# Designing a minibinder for a DUF2383 protein

The target was the DUF2383 domain-containing protein from an Alkalilimnicola species.

Target sequence: MSRAGVLHPSGGGLSSNGGSRARGVCGVWREDKQVALDELIVACREAADRYRYDAQLLGESAIAELFLRLAEERQGWAERLERRLRELGDMPSVPDPEWEVLQNWKERLRAGLGGSAPEALLAAREEGEKALAQALSQALQQDLAPAAREDLQRMQGLLAQGRQQLADAHASRA

Starting binder: SLANAINFDGLENLSDEKKALIEAVIELIEERMEEYREDRRRGRHPRSLRRFVIYVYFLIKRILA

This is the structural model for those sequences.
């Protein structure tokens, strides 16, 4: 094997002697940009789910309508980013239904303990947007193709607009 | 499904002791979800959540009983 250096045995030493890894021989490593994009996809889906759930708690209201619009937008980001991940020769993480059950239970338990007032939900969504912004910034640190970078920069601008809409809605309740 | 098997009504009426137990369950869920997320960030195949979901289900049912 004149190309033994193609697969770095890495500092892991004996990590390859015990047999195949989960993906076998042809899928040993993901690149950092693929990991960051996959993490961003997950963050977008989580944000969409939390907006939809909180809108349900609010019932019909201007805040619930805002949440549903932001949910749809973040869902669309996840779908676009999934296409980008596939263009890199990777597959998006399969949604884990058990993850969604745990997220739902956590949110329902918190709401039942007294966390469903509109001001509390607005504050929680503002905090969630900070986490989403961090995931987006981390993905932008990667060596992305120009088109993917432009997509993420556009999402960053739209994220800032959404954060302003949340802040305005929160301030109007004071 | 398990998602719909728990009645979340009336949690505000629980004793302080039971509310504290529910808060601990929330923290347990958050810790396990962060572990799962960390495995994915590191490129590892995360352990299945199935057994944990079953465990949490029975834990919540016991607290609410």
């Amino acid at each position: 094997m004149s190309r033994a250096g193609v697969l770095h045995p890495s500092g892991g030493g004996l990590s390859s002697n015990g047999g195949s890894r989960a993906r076998g021989v042809c899928g040993v490593w993901r690149e950092d940009k693929q990991v960051a994009l996959d993490e961003l996809i997950v963050a977008c889906r989580e944000a969409a789910d939390r907006y939809r759930y909180d809108a349900q708690l609010l019932g019909e209201s201007a805040i619930a309508e805002l949440f549903l619009r932001l949910a749809e937008e973040r869902q669309g980001w996840a779908e676009r980013l999934e296409r980008r991940l596939r263009e890199l020769g990777d597959m998006p993480s399969v949604p884990d239904p058990e993850w969604e059950v745990l997220q739902n239970w956590k949110e329902r338990l918190r709401a039942g303990l007294g966390g469903s007032a509109p001001e509390a939900l607005l504050a929680a969504r503002e905090e969630g947007e900070k986490a989403l912004a961090q995931a987006l910034s981390q993905a932008l640190q990667q060596d992305l193709a120009p088109a993917a970078r432009e997509d993420l920069q556009r999402m960053q601008g739209l994220l800032a607009q959404g954060r302003q809409q949340l802040a305005d809605a929160h301030a109007s309740r004071a | 499904s398990l998602a719909n098997a728990i009645n979340f009504d009336g949690l505000e009426n629980l004793s302080d002791e039971k509310k504290a137990l529910i808060e601990a369950v929330i923290e347990l869920i958050e810790e396990r979800m962060e572990e799962y997320r960390e495995d994915r960030r590191r490129g590892r195949h995360p352990r299945s959540l199935r057994r944990f979901v079953i465990y949490v289900y029975f834990l919540i049912k016991r607290i609410l009983a």

All structures and effects of sequence changes were computed predictions, not measurements.

## Round 1: S1D and R47K

The predicted effect of S1D with R47K was neutral against the parent sequence, meaning the best design so far. Neither loop position had lasting contact with the target before or after, and the starting binder remained the parent.

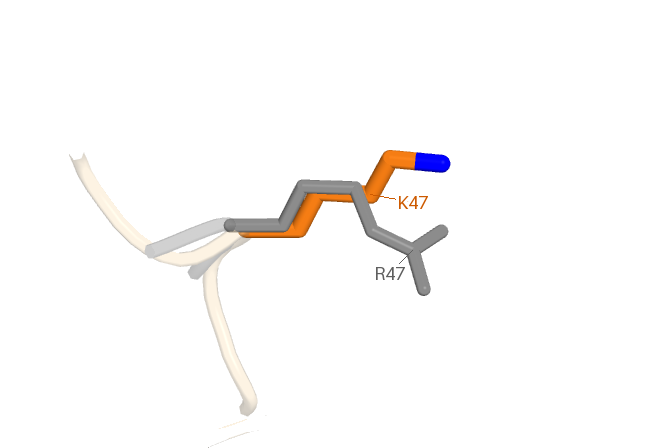
R47K, with no target residue near enough to draw; close-ups show old side chains in gray, new ones in orange and target residues in blue. Throughout, dashed lines are the polar contacts of just the one model drawn; some don't hold up in repeat predictions, and the text doesn't count them.

## Round 2: H45N

The H45N variant's modelled binding was on par with the parent's. In this loop, histidine had no steady partner and asparagine only grazed target V25. The binder shifted on the target, and the change was dropped.

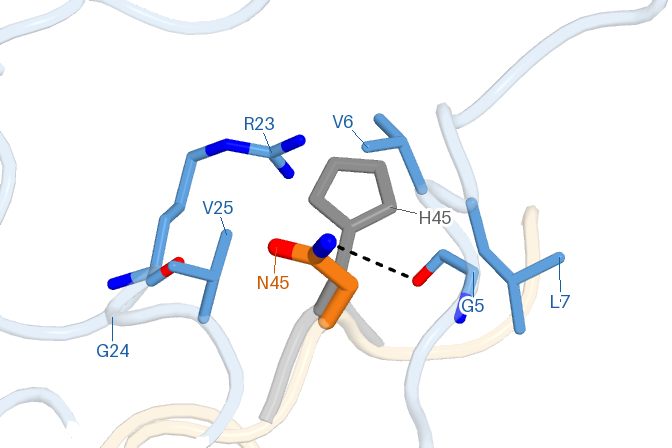
H45N near target R23, G24 and V25, with the old binder overlaid on the new pose.

## Round 3: M33K and I60V

Versus the parent sequence, M33K with I60V was predicted to bind about equally well and was not kept. M33 had rested against target W99, L102 and Q103. Lysine formed a salt bridge with target E46, perhaps offset by repulsion from target R50 and K106. Binder position 60 switched from target W105 to L109.

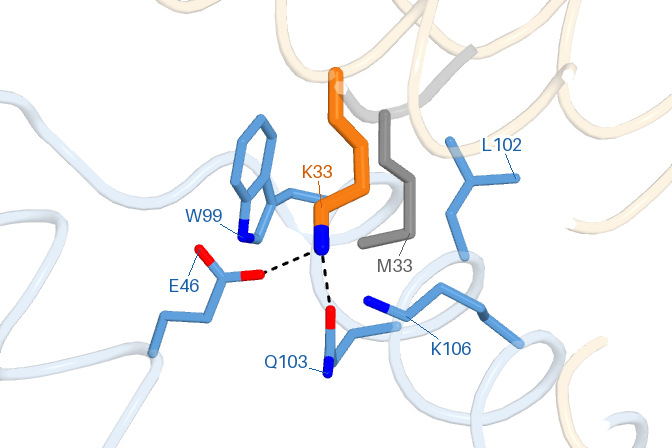
M33K among target E46, W99, Q103 and K106.

## Round 4: I29M and S48P

Compared with the parent, the binder carrying I29M and S48P showed a large gain in predicted affinity. In the first helix, M29 kept isoleucine's contacts with target L102 and K106 and also reached W105. Loop position 48, previously free, now brushed target D96, which gained a hydrogen bond to the backbone of binder L49.

The longer methionine may have fitted better, and proline may have stiffened the loop, but neither was tested alone. Both entered the parent sequence.

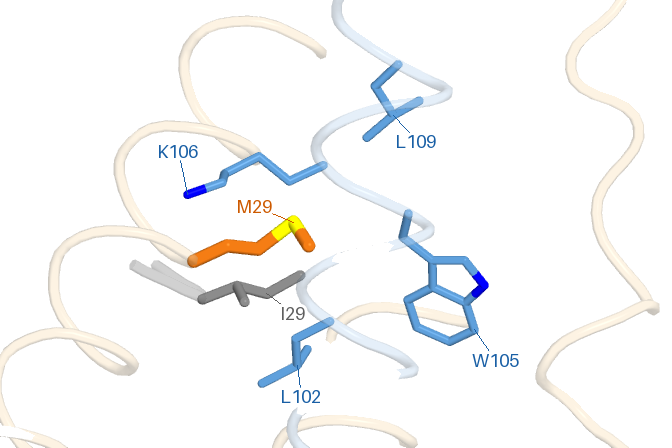
I29M beside target L102, W105, K106 and L109.

## Round 5: R40I and F52W

R40I with F52W weakened predicted binding and was discarded. Isoleucine in the first helix lost arginine's salt bridge to target E39, its packing against V42 and its hydrogen bond to S93. In the second helix, either aromatic residue at 52 touched target L102, making R40I the likelier cause.

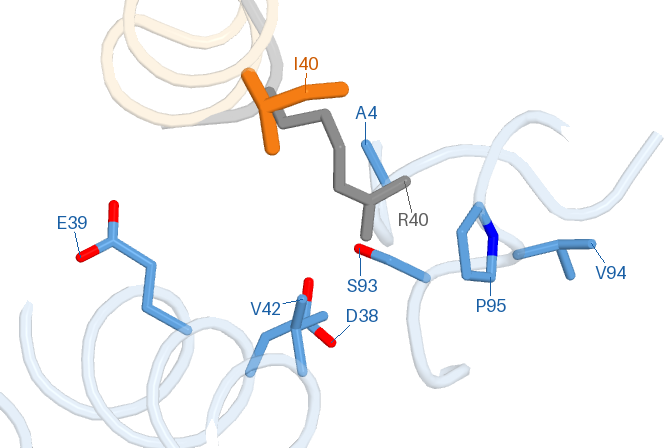
R40I near target E39, V42 and S93.

## Round 6: M33D

The computed effect of M33D, judged against the parent, was an improvement. This first-helix position traded packing against target W99, L102 and Q103 for a hydrogen bond to Q103 and a salt bridge to K106. Binder E30 also paired with target K106, and binder R40 with target E46. Better charge pairing plausibly outweighed the lost packing, and D33 joined the parent sequence.

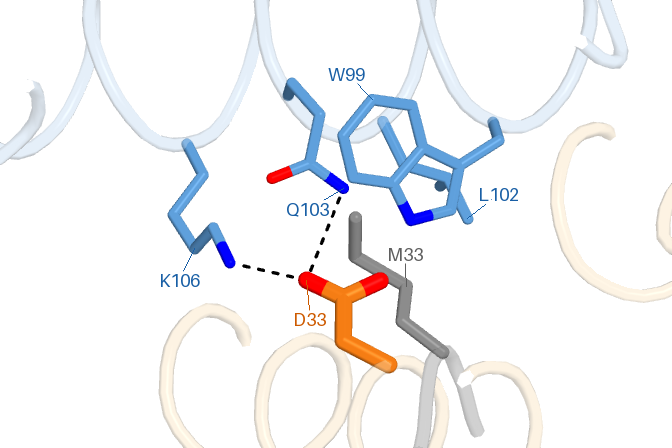
M33D beside target W99, L102, Q103 and K106.

## Round 7: R40N and R50Y

The variant with R40N and R50Y had far weaker modelled binding than the parent and was set aside. Asparagine lost the salt bridges to target E39 and E46. In the second helix, tyrosine lay against target E98 but could not pair with its charge as binder R50 had. Either loss could have contributed.

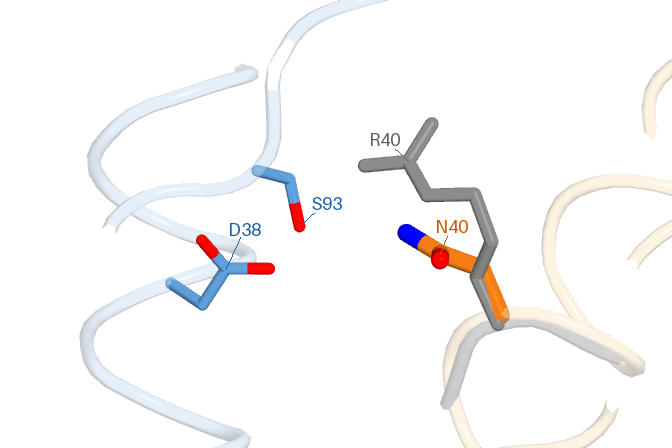
R40N near target D38 and S93, with the old binder overlaid on the new pose.

## Round 8: D33Y

Versus the parent, D33Y was expected to bind about equally well. Tyrosine exchanged aspartate's links to target Q103 and K106 for a hydrogen bond to E46 and packing against W99. The trade was apparently even, and D33 stayed.

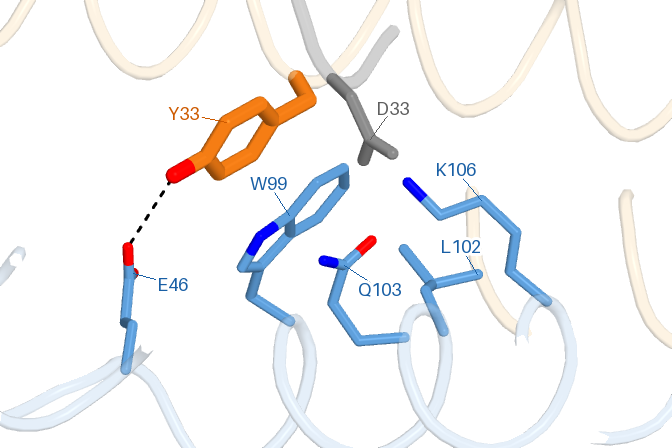
D33Y among target E46, W99, Q103 and K106.

## Round 9: Y36M and R40H

The binder carrying Y36M and R40H showed a large loss of predicted affinity, so the parent stood. At first-helix position 36, methionine preserved tyrosine's contact with target W99. Histidine, shorter than arginine and mostly uncharged, lost the bridges to target E39 and E46, which probably mattered more.

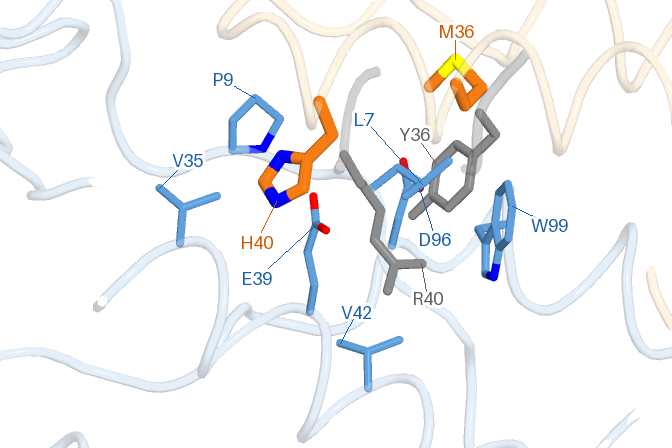
R40H and Y36M with target V35, E39, V42 and W99.

## Round 10: I6W

I6W made computed binding weaker and was dropped. Both residues at this loop position lay against target W105. Elsewhere some contacts formed, while binder E23 left target L113. The bulkier ring may have fitted less comfortably, but the contacts gave no clear explanation.

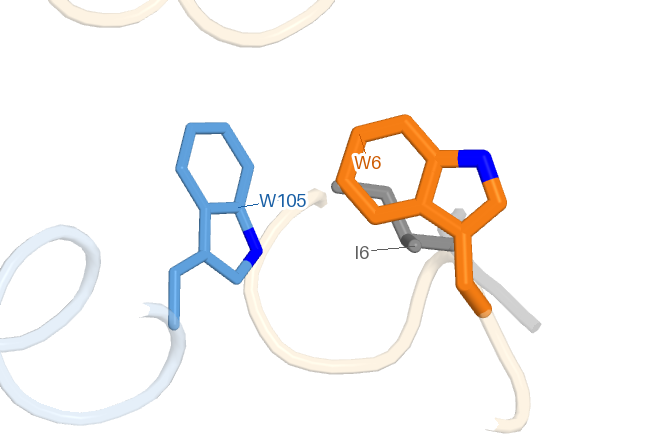
I6W beside target W105.

## Round 11: D33V and R40A

The predicted effect of D33V with R40A was a large reduction in binding, and neither was kept. Valine replaced polar links to target Q103 and K106 with packing against W99 and L102, while alanine lost all of R40's contacts. Binder R41 picked up a salt bridge to target E39, apparently too little to compensate.

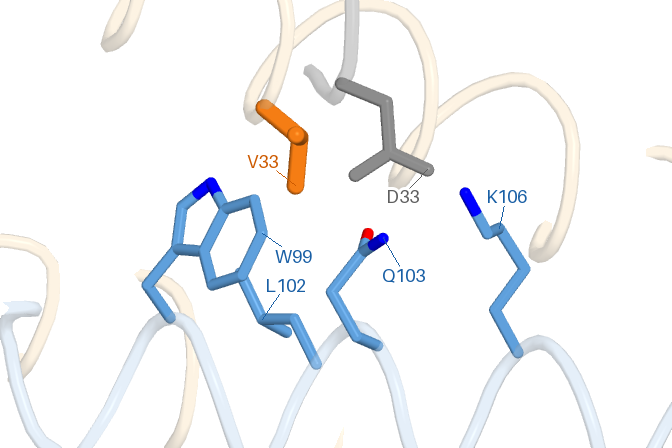
D33V among target W99, L102, Q103 and K106.

## Round 12: R40Q

The R40Q variant's modelled binding was far weaker than the parent's. Glutamine gave up target E39, V42 and E46 and merely skimmed S93. This lone change suggested that polarity could not replace arginine's charge and reach at the acidic patch. R40 stayed.

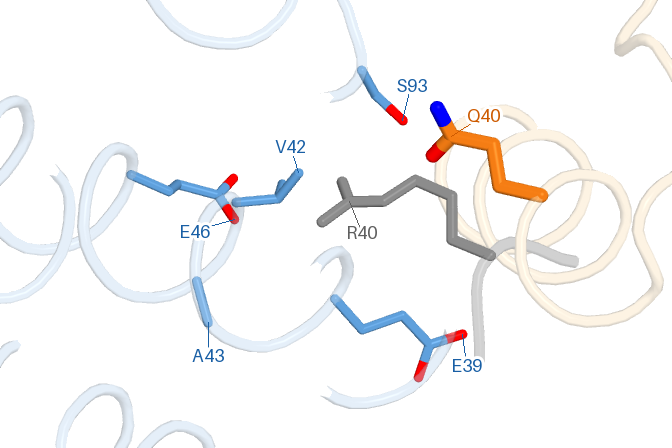
R40Q near target E39, V42, E46 and S93.

## Round 13: L64M

Versus the parent sequence, L64M was predicted to bind far worse and was discarded. Neither residue, near the end of the second helix, held any steady contact with the target. Binder R40 lost its bridge to target E46, hinting at an indirect effect, but local contacts did not explain the result.

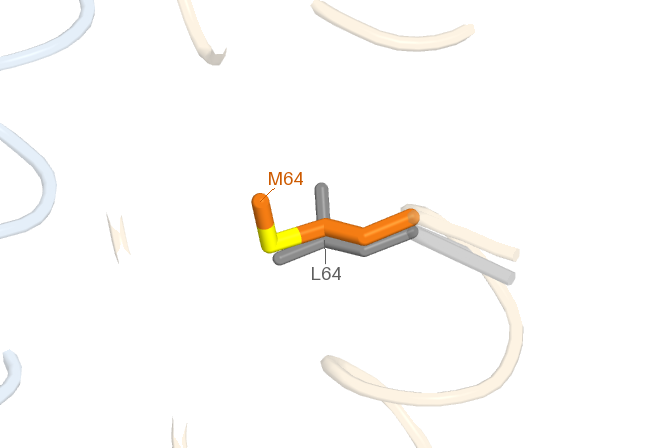
L64M, with no target residue near enough to draw.

## Round 14: R40L

Compared with the parent, the binder carrying R40L showed a large loss of computed affinity and was not kept. Leucine retained neither the bridges to target E39 and E46 nor the packing against V42. A hydrophobic side chain thus seemed a poor substitute as well.

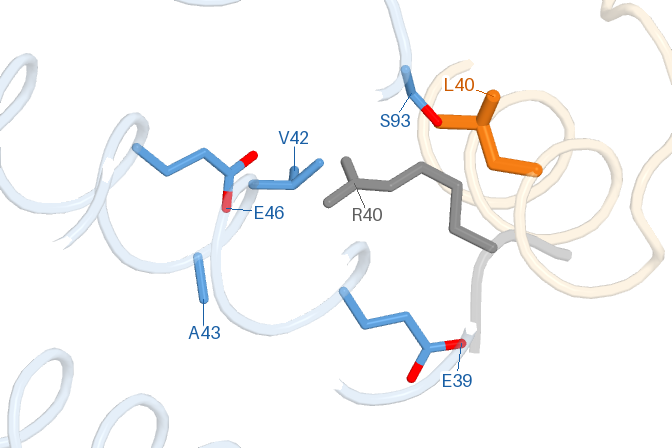
R40L near target E39, V42 and E46.

## Round 15: L49R and F52E

L49R with F52E was expected to weaken binding, and the parent stood. L49 had nestled against target E98, W99 and L102, whereas arginine only brushed E98 and L102. Glutamate at 52 still met target L102, as phenylalanine had. Charges on this part of the second helix probably suited the largely hydrophobic surface poorly.

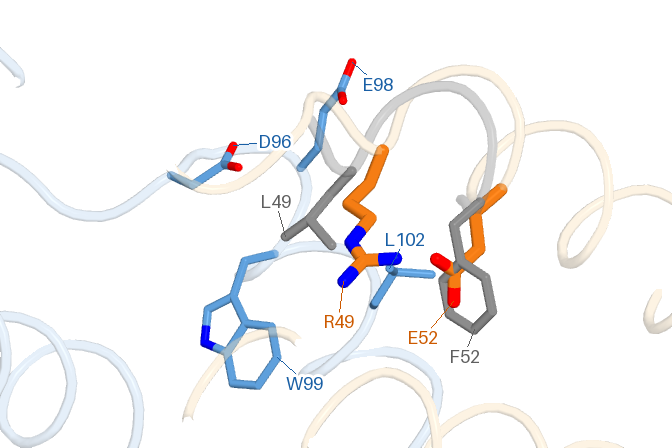
L49R and F52E with target D96, E98, W99 and L102.

## Round 16: R41H and R50V

The modelled effect of R41H with R50V was neutral, and neither was adopted. First-helix position 41 swapped a backbone hydrogen bond with target Q138 for hydrogen bonding and packing with E39. Valine touched target E98 without the former salt bridge, suggesting that this bridge was dispensable or compensated. Binder R40 lost target E39 but kept E46.

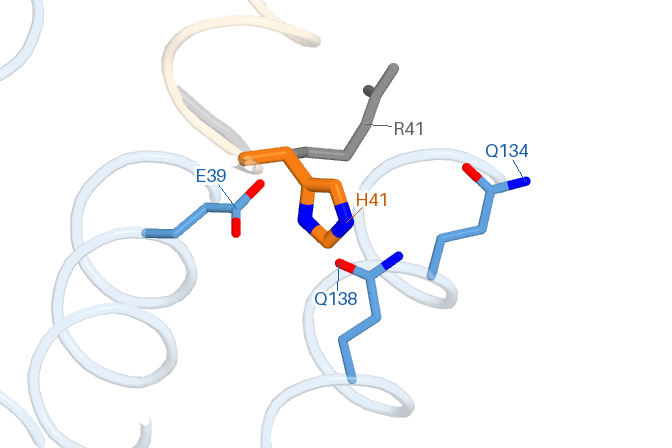
R41H near target E39, Q134 and Q138.

## Round 17: I26A and D33M

The variant with I26A and D33M had far weaker predicted binding than the parent and was dropped. In the first helix, I26 had lain against target K106, L109 and R110, whereas alanine scarcely reached L109. Methionine at 33 restored packing but lost the polar links to target Q103 and K106, undoing round 6. Both changes may have contributed.

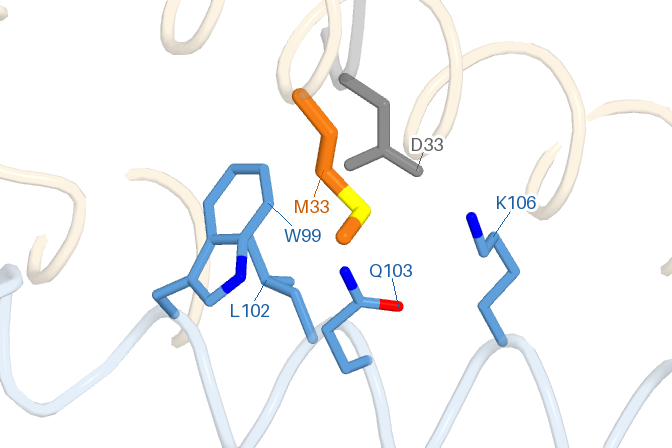
D33M beside target W99, L102, Q103 and K106.

## What the target wanted from a binder

The best design carried I29M, M33D and S48P and was predicted to bind far better than the start.

Final binder: SLANAINFDGLENLSDEKKALIEAVIELMEERDEEYREDRRRGRHPRPLRRFVIYVYFLIKRILA

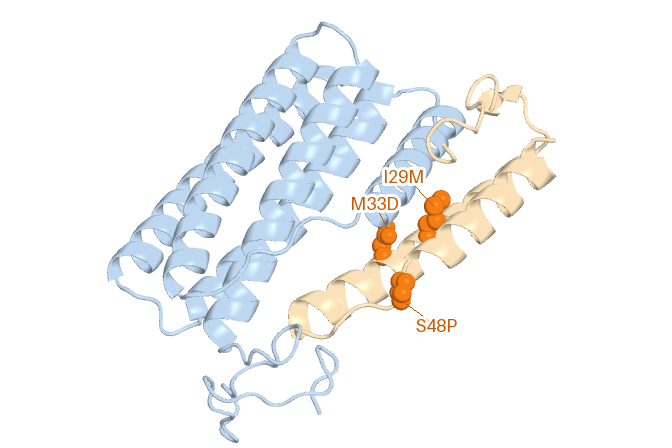
The final complex, with the target pale blue, the binder pale orange and the changed side chains as orange spheres.

The predictions favored a hydrophobic binder face, including I26, M29, L49 and F52, along the target helix bearing W99, L102, W105 and L109, with M29 and the loop residue P48 favored as a pair. They also favored complementary charges: binder E30 and D33 beside target K106, although tyrosine served about as well at 33, and especially arginine at 40, facing target E39 and E46. Every variant that replaced that arginine fared worse.

The predictions argued against tryptophan at binder position 6 and methionine at 64, for unclear reasons. On the less direct evidence of paired changes, they also argued against shrinking I26 or putting charges at 49 and 52.